The target was a histidine triad nucleotide-binding protein from a Chloroflexota bacterium: MFSYDEENIFAKIINGEIPADTVYEDDDFICFRDIAPQAPVHLLIIPKHHKVPSIAAIEKDDAQWIGQMMVRASAVAKEQGLNETGYRLVFNCGSGGGQTVFHLHLHIIGGEQLSGSMV

The starting design was a 94-residue minibinder: MDFDELLEEAVRAGAWTVSLLFRNPDGSVERYSRDLDEPDVEELREIVEEAAAELVEEYAERGRVGVIVIALRDGRAIYYWRSEGRFRYLLVRI

Co-folded model of the target and the binder:
Amino acid sequence: MFSYDEENIFAKIINGEIPADTVYEDDDFICFRDIAPQAPVHLLIIPKHHKVPSIAAIEKDDAQWIGQMMVRASAVAKEQGLNETGYRLVFNCGSGGGQTVFHLHLHIIGGEQLSGSMV
Amino acid sequence: MDFDELLEEAVRAGAWTVSLLFRNPDGSVERYSRDLDEPDVEELREIVEEAAAELVEEYAERGRVGVIVIALRDGRAIYYWRSEGRFRYLLVRI
């Protein structure tokens, strides 16, 4: 069971204490460049008003805003030109899945030919 | 961990870039990055201290909120910034 960490780096980005290289922001979501990118385009999109630590913690009542998050991620990927070459959307879950920040975040990865291998 | 220990850890973990991000009062963000070539502790200290002085000055003079980010070859990053009159850090994997 994952606990939400109130002092996580993404919470500090949302509250404005730490700036991020933001490519999109609205009332519900912020999307910014990963500081240590794994591809020519590597973005993180996160919810601003939902303190959900991991994808494992989402519930039925989260369905609508999760859906909006996917729509927004798709739009950002398009604006970044990723439709031309393709991209990958990734949630990491838990330490075994590579998650180290416990504020739900979706990776948008592309800008080059990605490996056909998932791991 | 104090500042000197943080720099030693950064060198040990393979610090390879230092980035300085600023958010202007109008919401726009500017990023400045510098690649590192196997810095020693004193070289990294000089770079980080100069960047830290810039954070303080830019906030005082232009209202820009800033952060220093040190990328490490082991996949972690150090965020170093000023909040409530003091410098703080977080060492995170992203």

The site offered hydrophobic side chains (target Ile9, Ile18, Pro19 and Ile35) among charged ones (target Glu7, Lys12, Glu17 and Asp34). The binder met them with five strands and a C-terminal loop. All structures here were modeled, and all binding outcomes were predicted from them rather than measured. Each mutant was built on, and compared with, the template, meaning the best design so far. Mutations, and residues not marked as the target's, belong to the binder.

Val69Tyr + Tyr79Arg changed residues on strands 3 and 4 that touched target Ile35 and Ile9, respectively. The prediction was sharply reduced binding. No reliable pose emerged, so contacts could not explain the loss.

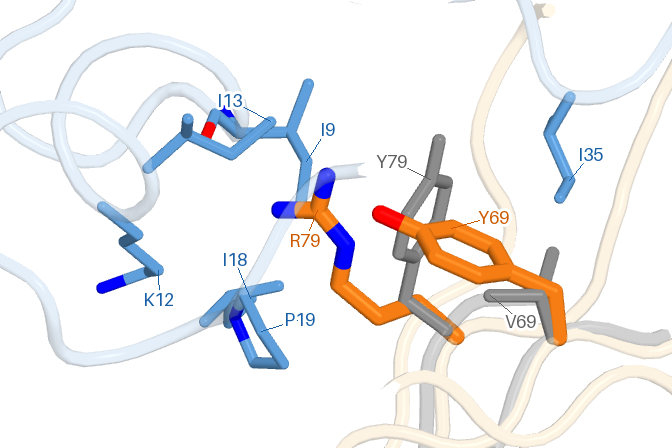
Val69Tyr + Tyr79Arg overlaid on the template's pose near target Ile9 and Ile35, with old side chains gray, new ones orange and target residues blue. Each close-up shows one of several predicted models, with close polar atoms joined by dashes; the text goes by what most predictions agree on, which may be fewer bonds.

Leu21Ile + Val29Lys altered a strand 1 leucine lying against target Pro19 and Ala20, and a strand 2 valine sharing that alanine. The predicted outcome was a loss of affinity. Ile21 kept both partners, while Lys29 moved to target Thr22, perhaps giving up useful nonpolar packing.

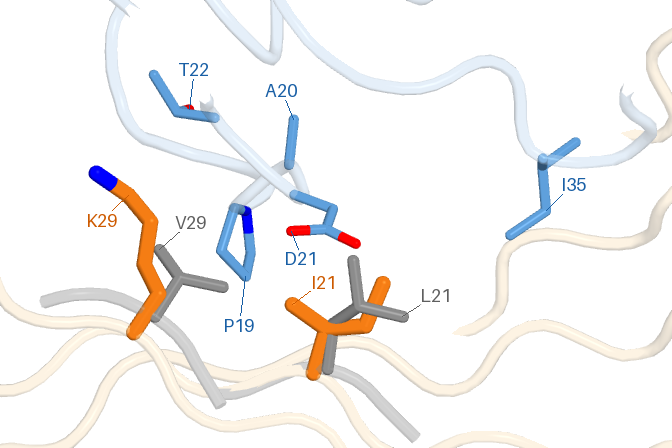
Leu21Ile + Val29Lys with target Pro19, Ala20 and Thr22.

Val67Trp + Tyr79Ile replaced the strand 3 valine against target Ile18 and Pro19, and the tyrosine against target Ile9. With both introduced, computed affinity fell steeply. The pose shifted: Trp67 lay along target Pro19 to Asp21, Ile79 met target Ile35, and binder Arg23 left target Gly16. Tryptophan was probably too large for the valine's space.

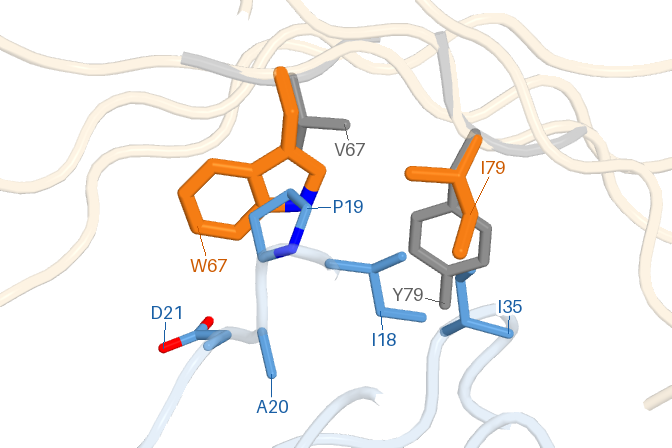
Val67Trp + Tyr79Ile near target Pro19 and Ile35, with the old binder overlaid on the new pose.

Tyr79Gln + Arg88Lys changed the same tyrosine and a strand 5 arginine salt-bridged to target Glu7 and Glu17. Binding was predicted to weaken. Gln79 still touched target Ile9, but Lys88 bridged only to target Glu17. Losing either the aromatic surface or arginine's broader reach could have been responsible.

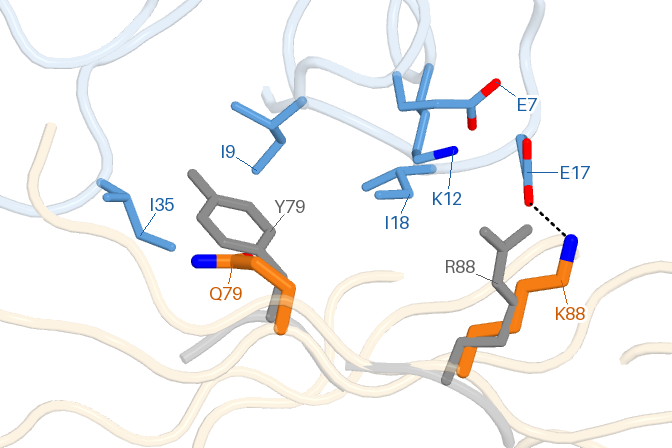
Tyr79Gln + Arg88Lys with target Glu7, Ile9 and Glu17.

Arg23Tyr + Val29Leu replaced a strand 1 arginine hydrogen-bonded to the backbone of target Gly16, and the valine on target Ala20. A large loss of affinity was predicted. Tyr23 bonded to the backbone of target Ala20 instead, Leu29 touched target Pro19 and Asp21, and binder Leu21 lost target Ala20. The new pair apparently fitted this target loop less well.

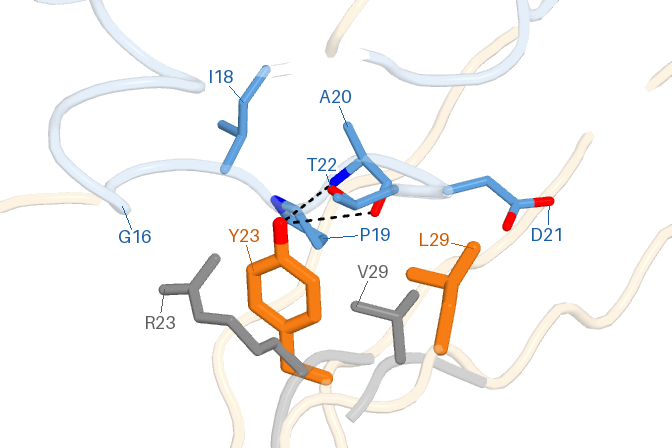
Arg23Tyr + Val29Leu with target Gly16, Pro19, Ala20 and Asp21.

Leu21Gln + Leu90Trp exchanged the leucine on target Pro19 and Ala20, and another, on strand 5, against target Ile9 and Lys12. Modeled affinity dropped sharply. Gln21 only grazed the target, and Trp90 touched target Asn8 and Ile9. The leucines probably offered a nonpolar fit that an amide or a bulky ring could not match.

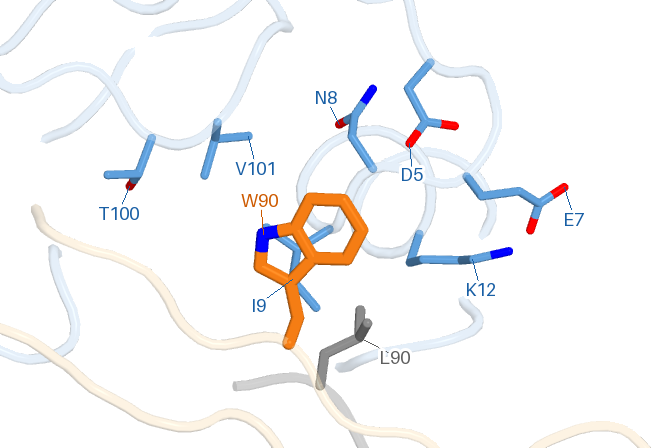
Leu90Trp with target Asn8, Ile9 and Lys12.

Leu21Glu + Arg23Met changed the strand 1 residues holding target Gly16, Pro19 and Ala20. The prediction was much weaker binding. The complex had no dependable pose to interpret, though placing a charge against nonpolar residues is generally costly.

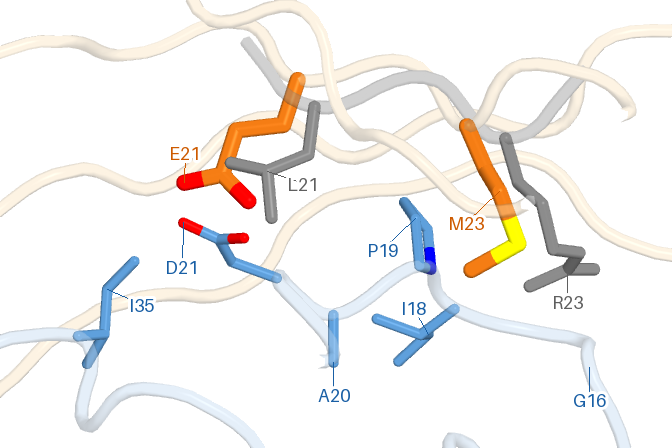
Leu21Glu + Arg23Met with target Gly16, Pro19 and Ala20.

Val65Met + Val69Tyr enlarged two strand 3 valines, the first skimming target Gly16, Glu17 and Pro19, the second touching target Ile35. The computed outcome was a loss of affinity. Met65 reached target Glu17 and Tyr69 kept target Ile35, but binder Leu21 lost target Ala20. The added bulk may have disturbed neighboring packing.

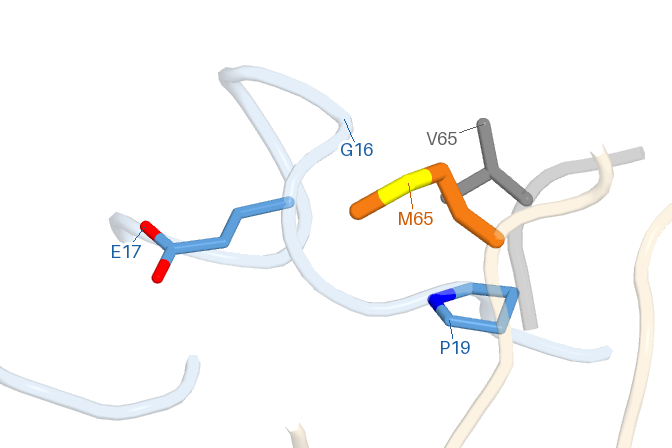
Val65Met with target Gly16, Glu17 and Pro19.

Ser83Lys + Ile94Phe changed a strand 4 serine hydrogen-bonded to target Glu17, and the terminal isoleucine resting on target Asp34. Predicted affinity rose, and this mutant became the template. Lys83 formed a salt bridge with target Glu17, while Phe94 added contacts with target Ile9, Phe10 and Leu44. Binder Tyr79 also gained target Ile18 and Ile35. Charge pairing and filling a hydrophobic pocket were both plausible causes, and could not be separated.

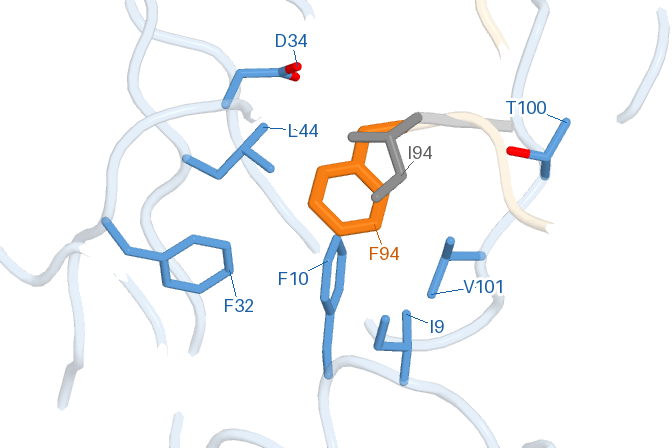
Ile94Phe with target Ile9, Phe10, Asp34 and Leu44.

Val69Trp + Arg93His altered a valine now only brushing target Ile35, and a loop arginine whose backbone bonded to target Thr100. Reduced binding was predicted. His93 kept that bond and Trp69 pressed against target Ile35, but binder Phe94 lost target Ile9 and Phe10, suggesting that the terminus had been partly unseated.

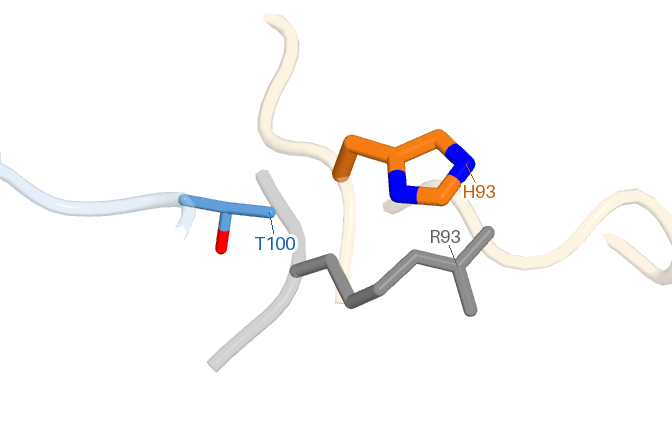
Arg93His with target Thr100.

Asp35Glu + Val69Ile lengthened a strand 2 aspartate with no lasting target contact, and the valine beside target Ile35. The predicted outcome was essentially no change in affinity, so the template stayed. Neither new residue engaged the target steadily, which probably explained the indifference.

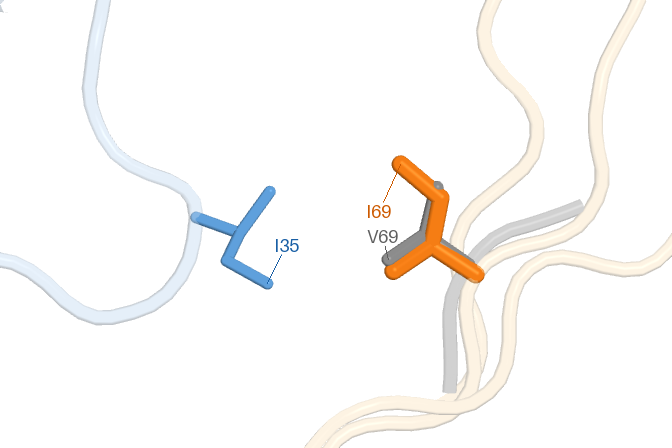
Val69Ile with target Ile35.

Trp81Tyr + Phe94Arg replaced the pocket phenylalanine and a strand 4 tryptophan that lay against target Lys12, Glu17 and Ile18, hydrogen-bonding to the glutamate. Computed affinity fell a long way. Tyr81 lost target Glu17, Arg94 left the pocket to pair with target Asp34, and binder Leu21 lost its packing. The new salt bridge seemingly could not repay those losses.

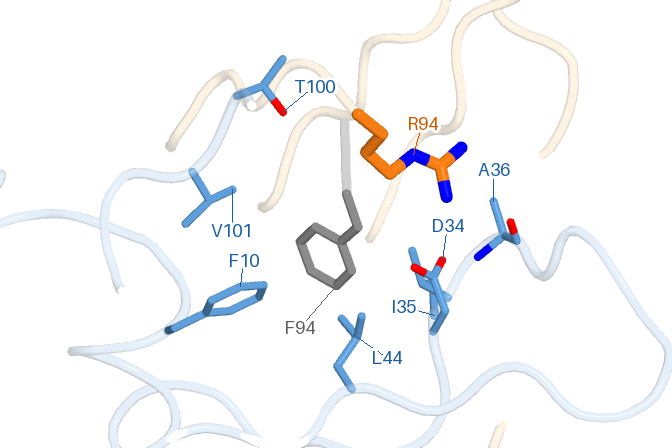
Phe94Arg with target Phe10, Asp34, Ala36 and Leu44.

Arg31Tyr + Gly66Ile changed a strand 2 arginine salt-bridged to target Asp21, and a strand 3 glycine scarcely reaching target Pro19. Binding was predicted to weaken greatly. Tyr31 traded the bridge for contact with target Ile35, Ile66 gained nothing, and binder Leu90 lost target Ile9 and Lys12. The missing charge pair, or strain from replacing glycine, may have been to blame.

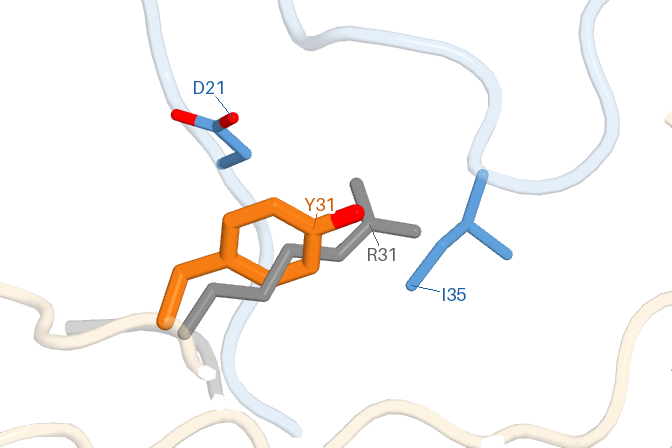
Arg31Tyr with target Asp21 and Ile35.

Val69Phe + Lys83Asn replaced the valine near target Ile35 and the lysine paired with target Glu17. A loss of affinity was computed. Phe69 touched target Ile35 and Ala36, Asn83 offered a hydrogen bond in place of the salt bridge, and binder Arg31 lost its bridge to target Asp21. Weaker charge pairing or aromatic crowding could have accounted for it.

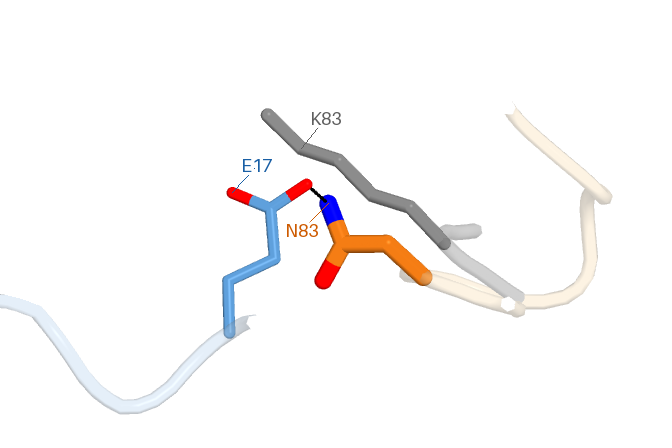
Lys83Asn with target Glu17.

Ala77Ser + Phe94Val changed a strand 4 alanine against target Ile35, and the pocket phenylalanine. Predicted affinity held about steady, and the template was retained. Ser77 made only glancing contact, but Val94 still reached target Phe10 and Leu44, suggesting that a smaller hydrophobic residue could serve there.

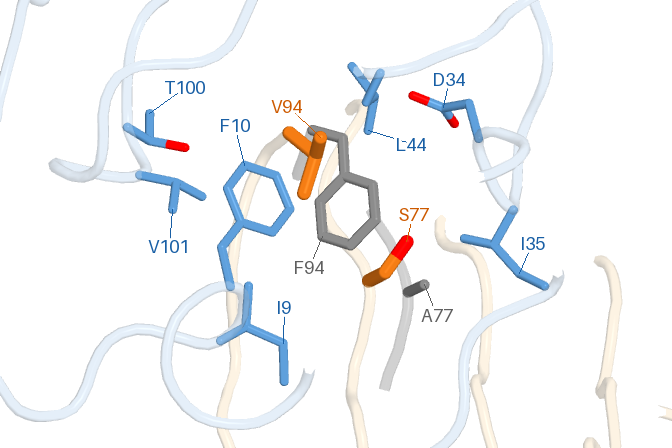
Ala77Ser + Phe94Val with target Phe10, Ile35 and Leu44.

Leu90Asp + Phe94Arg put charges in place of the leucine on target Ile9 and Lys12, and the pocket phenylalanine. The prediction was reduced binding. Asp90 hardly reached the target, while Arg94 turned to target Asp34 and Ala36. Polar bonds again seemed a poor exchange for hydrophobic packing.

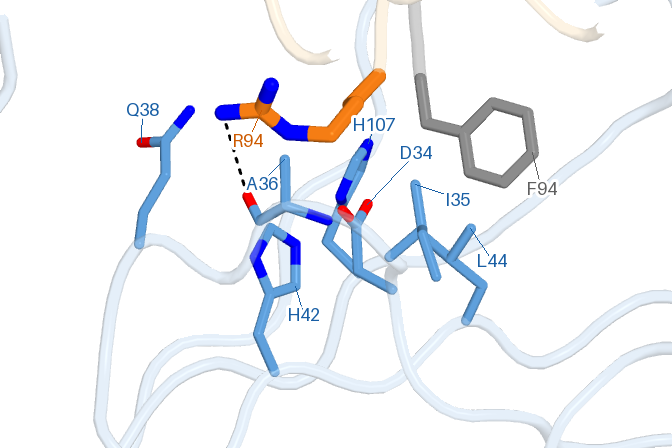
Phe94Arg with target Asp34, Ala36 and Leu44.

Lys83Arg + Phe94Leu varied the partner of target Glu17 and the ring in the pocket. The modeled outcome was little change in affinity, leaving the template in place. Arg83 kept the salt bridge, though near the like charge of target Lys12. Leu94 touched target Phe10 and Leu44, and its backbone bonded to target His107. Both mutations apparently preserved the chemistry that mattered.

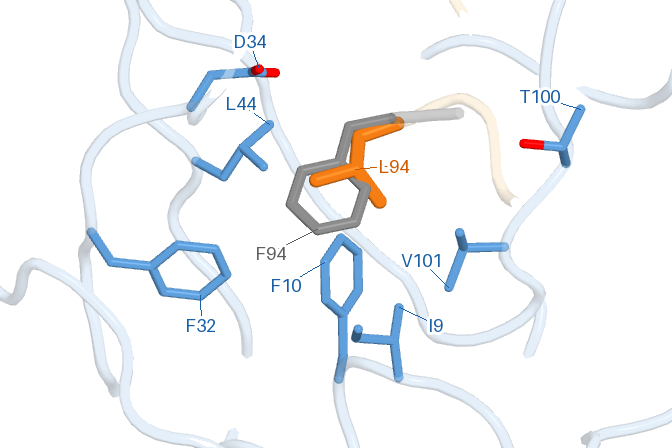
Phe94Leu with target Phe10 and Leu44.

Ser19Val + Ala77Gln changed a strand 1 serine without a stable target contact, and the alanine on target Ile35. With these introduced, predicted affinity rose, and the mutant became the template. Val19 now covered target Ile35, while Gln77 hydrogen-bonded to target Asp34 and touched target Ala36. Binder Arg31 swapped its salt bridge for a bond to the backbone of target Ile35. Together the mutations probably suited this loop's mix of polar and nonpolar groups.

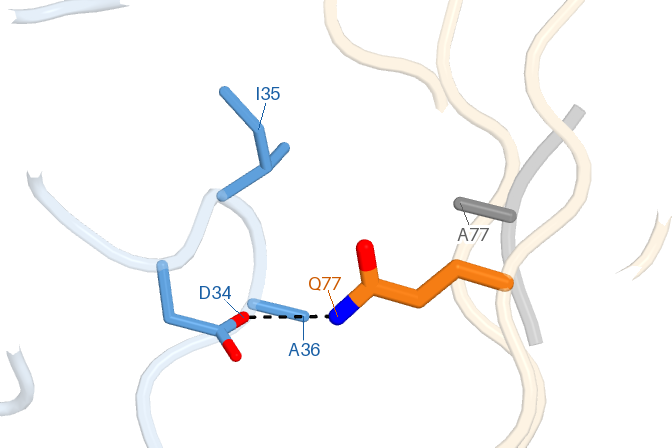
Ala77Gln with target Asp34, Ile35 and Ala36.

Leu21Phe + Phe94Val replaced the leucine on target Pro19 and Ala20, and the phenylalanine, which now touched target Ile9, Phe10, Leu44 and Val101 and bonded through its backbone to target Asn92 and His107. Binding was predicted to weaken. Phe21 added target Asp21 and Ile35, but Val94 kept only target Phe10 and Leu44, and binder Arg93 lost its bond to the backbone of target Thr100. Since Val94 had been tolerated earlier, either Phe21 was probably too bulky or this template depended more on Phe94.

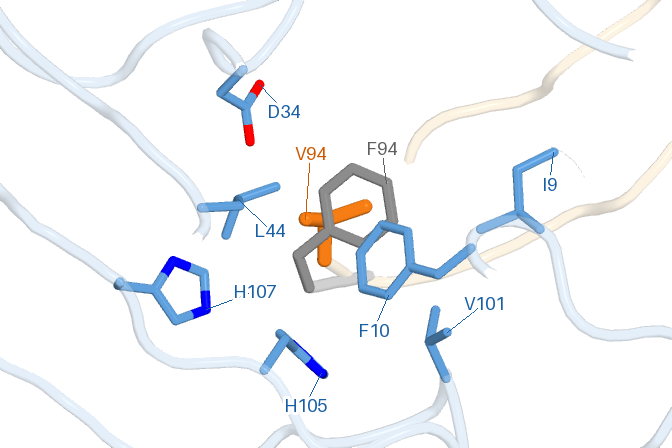
Phe94Val with target Phe10, Leu44, Val101 and His107.

The best design carried Ser19Val + Ala77Gln + Ser83Lys + Ile94Phe, had a confidently modeled interface, and was predicted to bind far better than the start: MDFDELLEEAVRAGAWTVVLLFRNPDGSVERYSRDLDEPDVEELREIVEEAAAELVEEYAERGRVGVIVIALRDGRQIYYWRKEGRFRYLLVRF

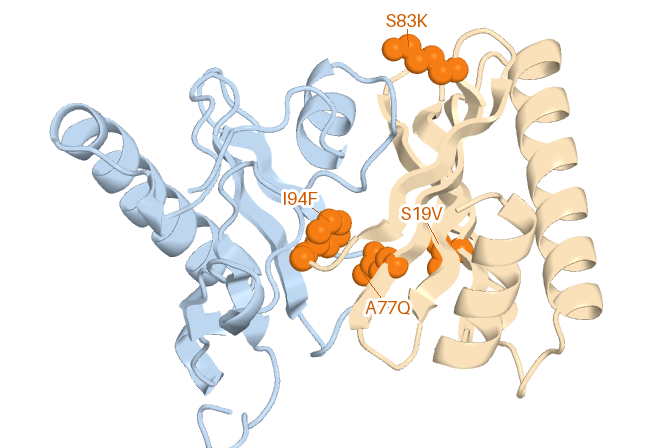
The final complex, with the target pale blue, the binder pale orange and side chains that differ from the start as orange spheres.

Because mutations came in pairs, lessons about single positions remained inferences. The predictions favored a closely fitted hydrophobic center: Leu21 and Val67 on target Pro19 and its neighbors, Tyr79 and Leu90 on target Ile9, and Trp81 across target Lys12, Glu17 and Ile18. Position 94 did best with a hydrophobic side chain against target Phe10 and Leu44, with phenylalanine retained and leucine or valine tolerated in some settings. Around this center, they favored Arg23 at the backbone of target Gly16, a positive residue at 83 facing target Glu17, and Val19 with Gln77 along target Asp34 to Ala36. They disfavored mutants with aromatic bulk at 21, 67, 69 or 90, and those with charged or amide side chains replacing the packing residues at 21, 79, 90 or 94.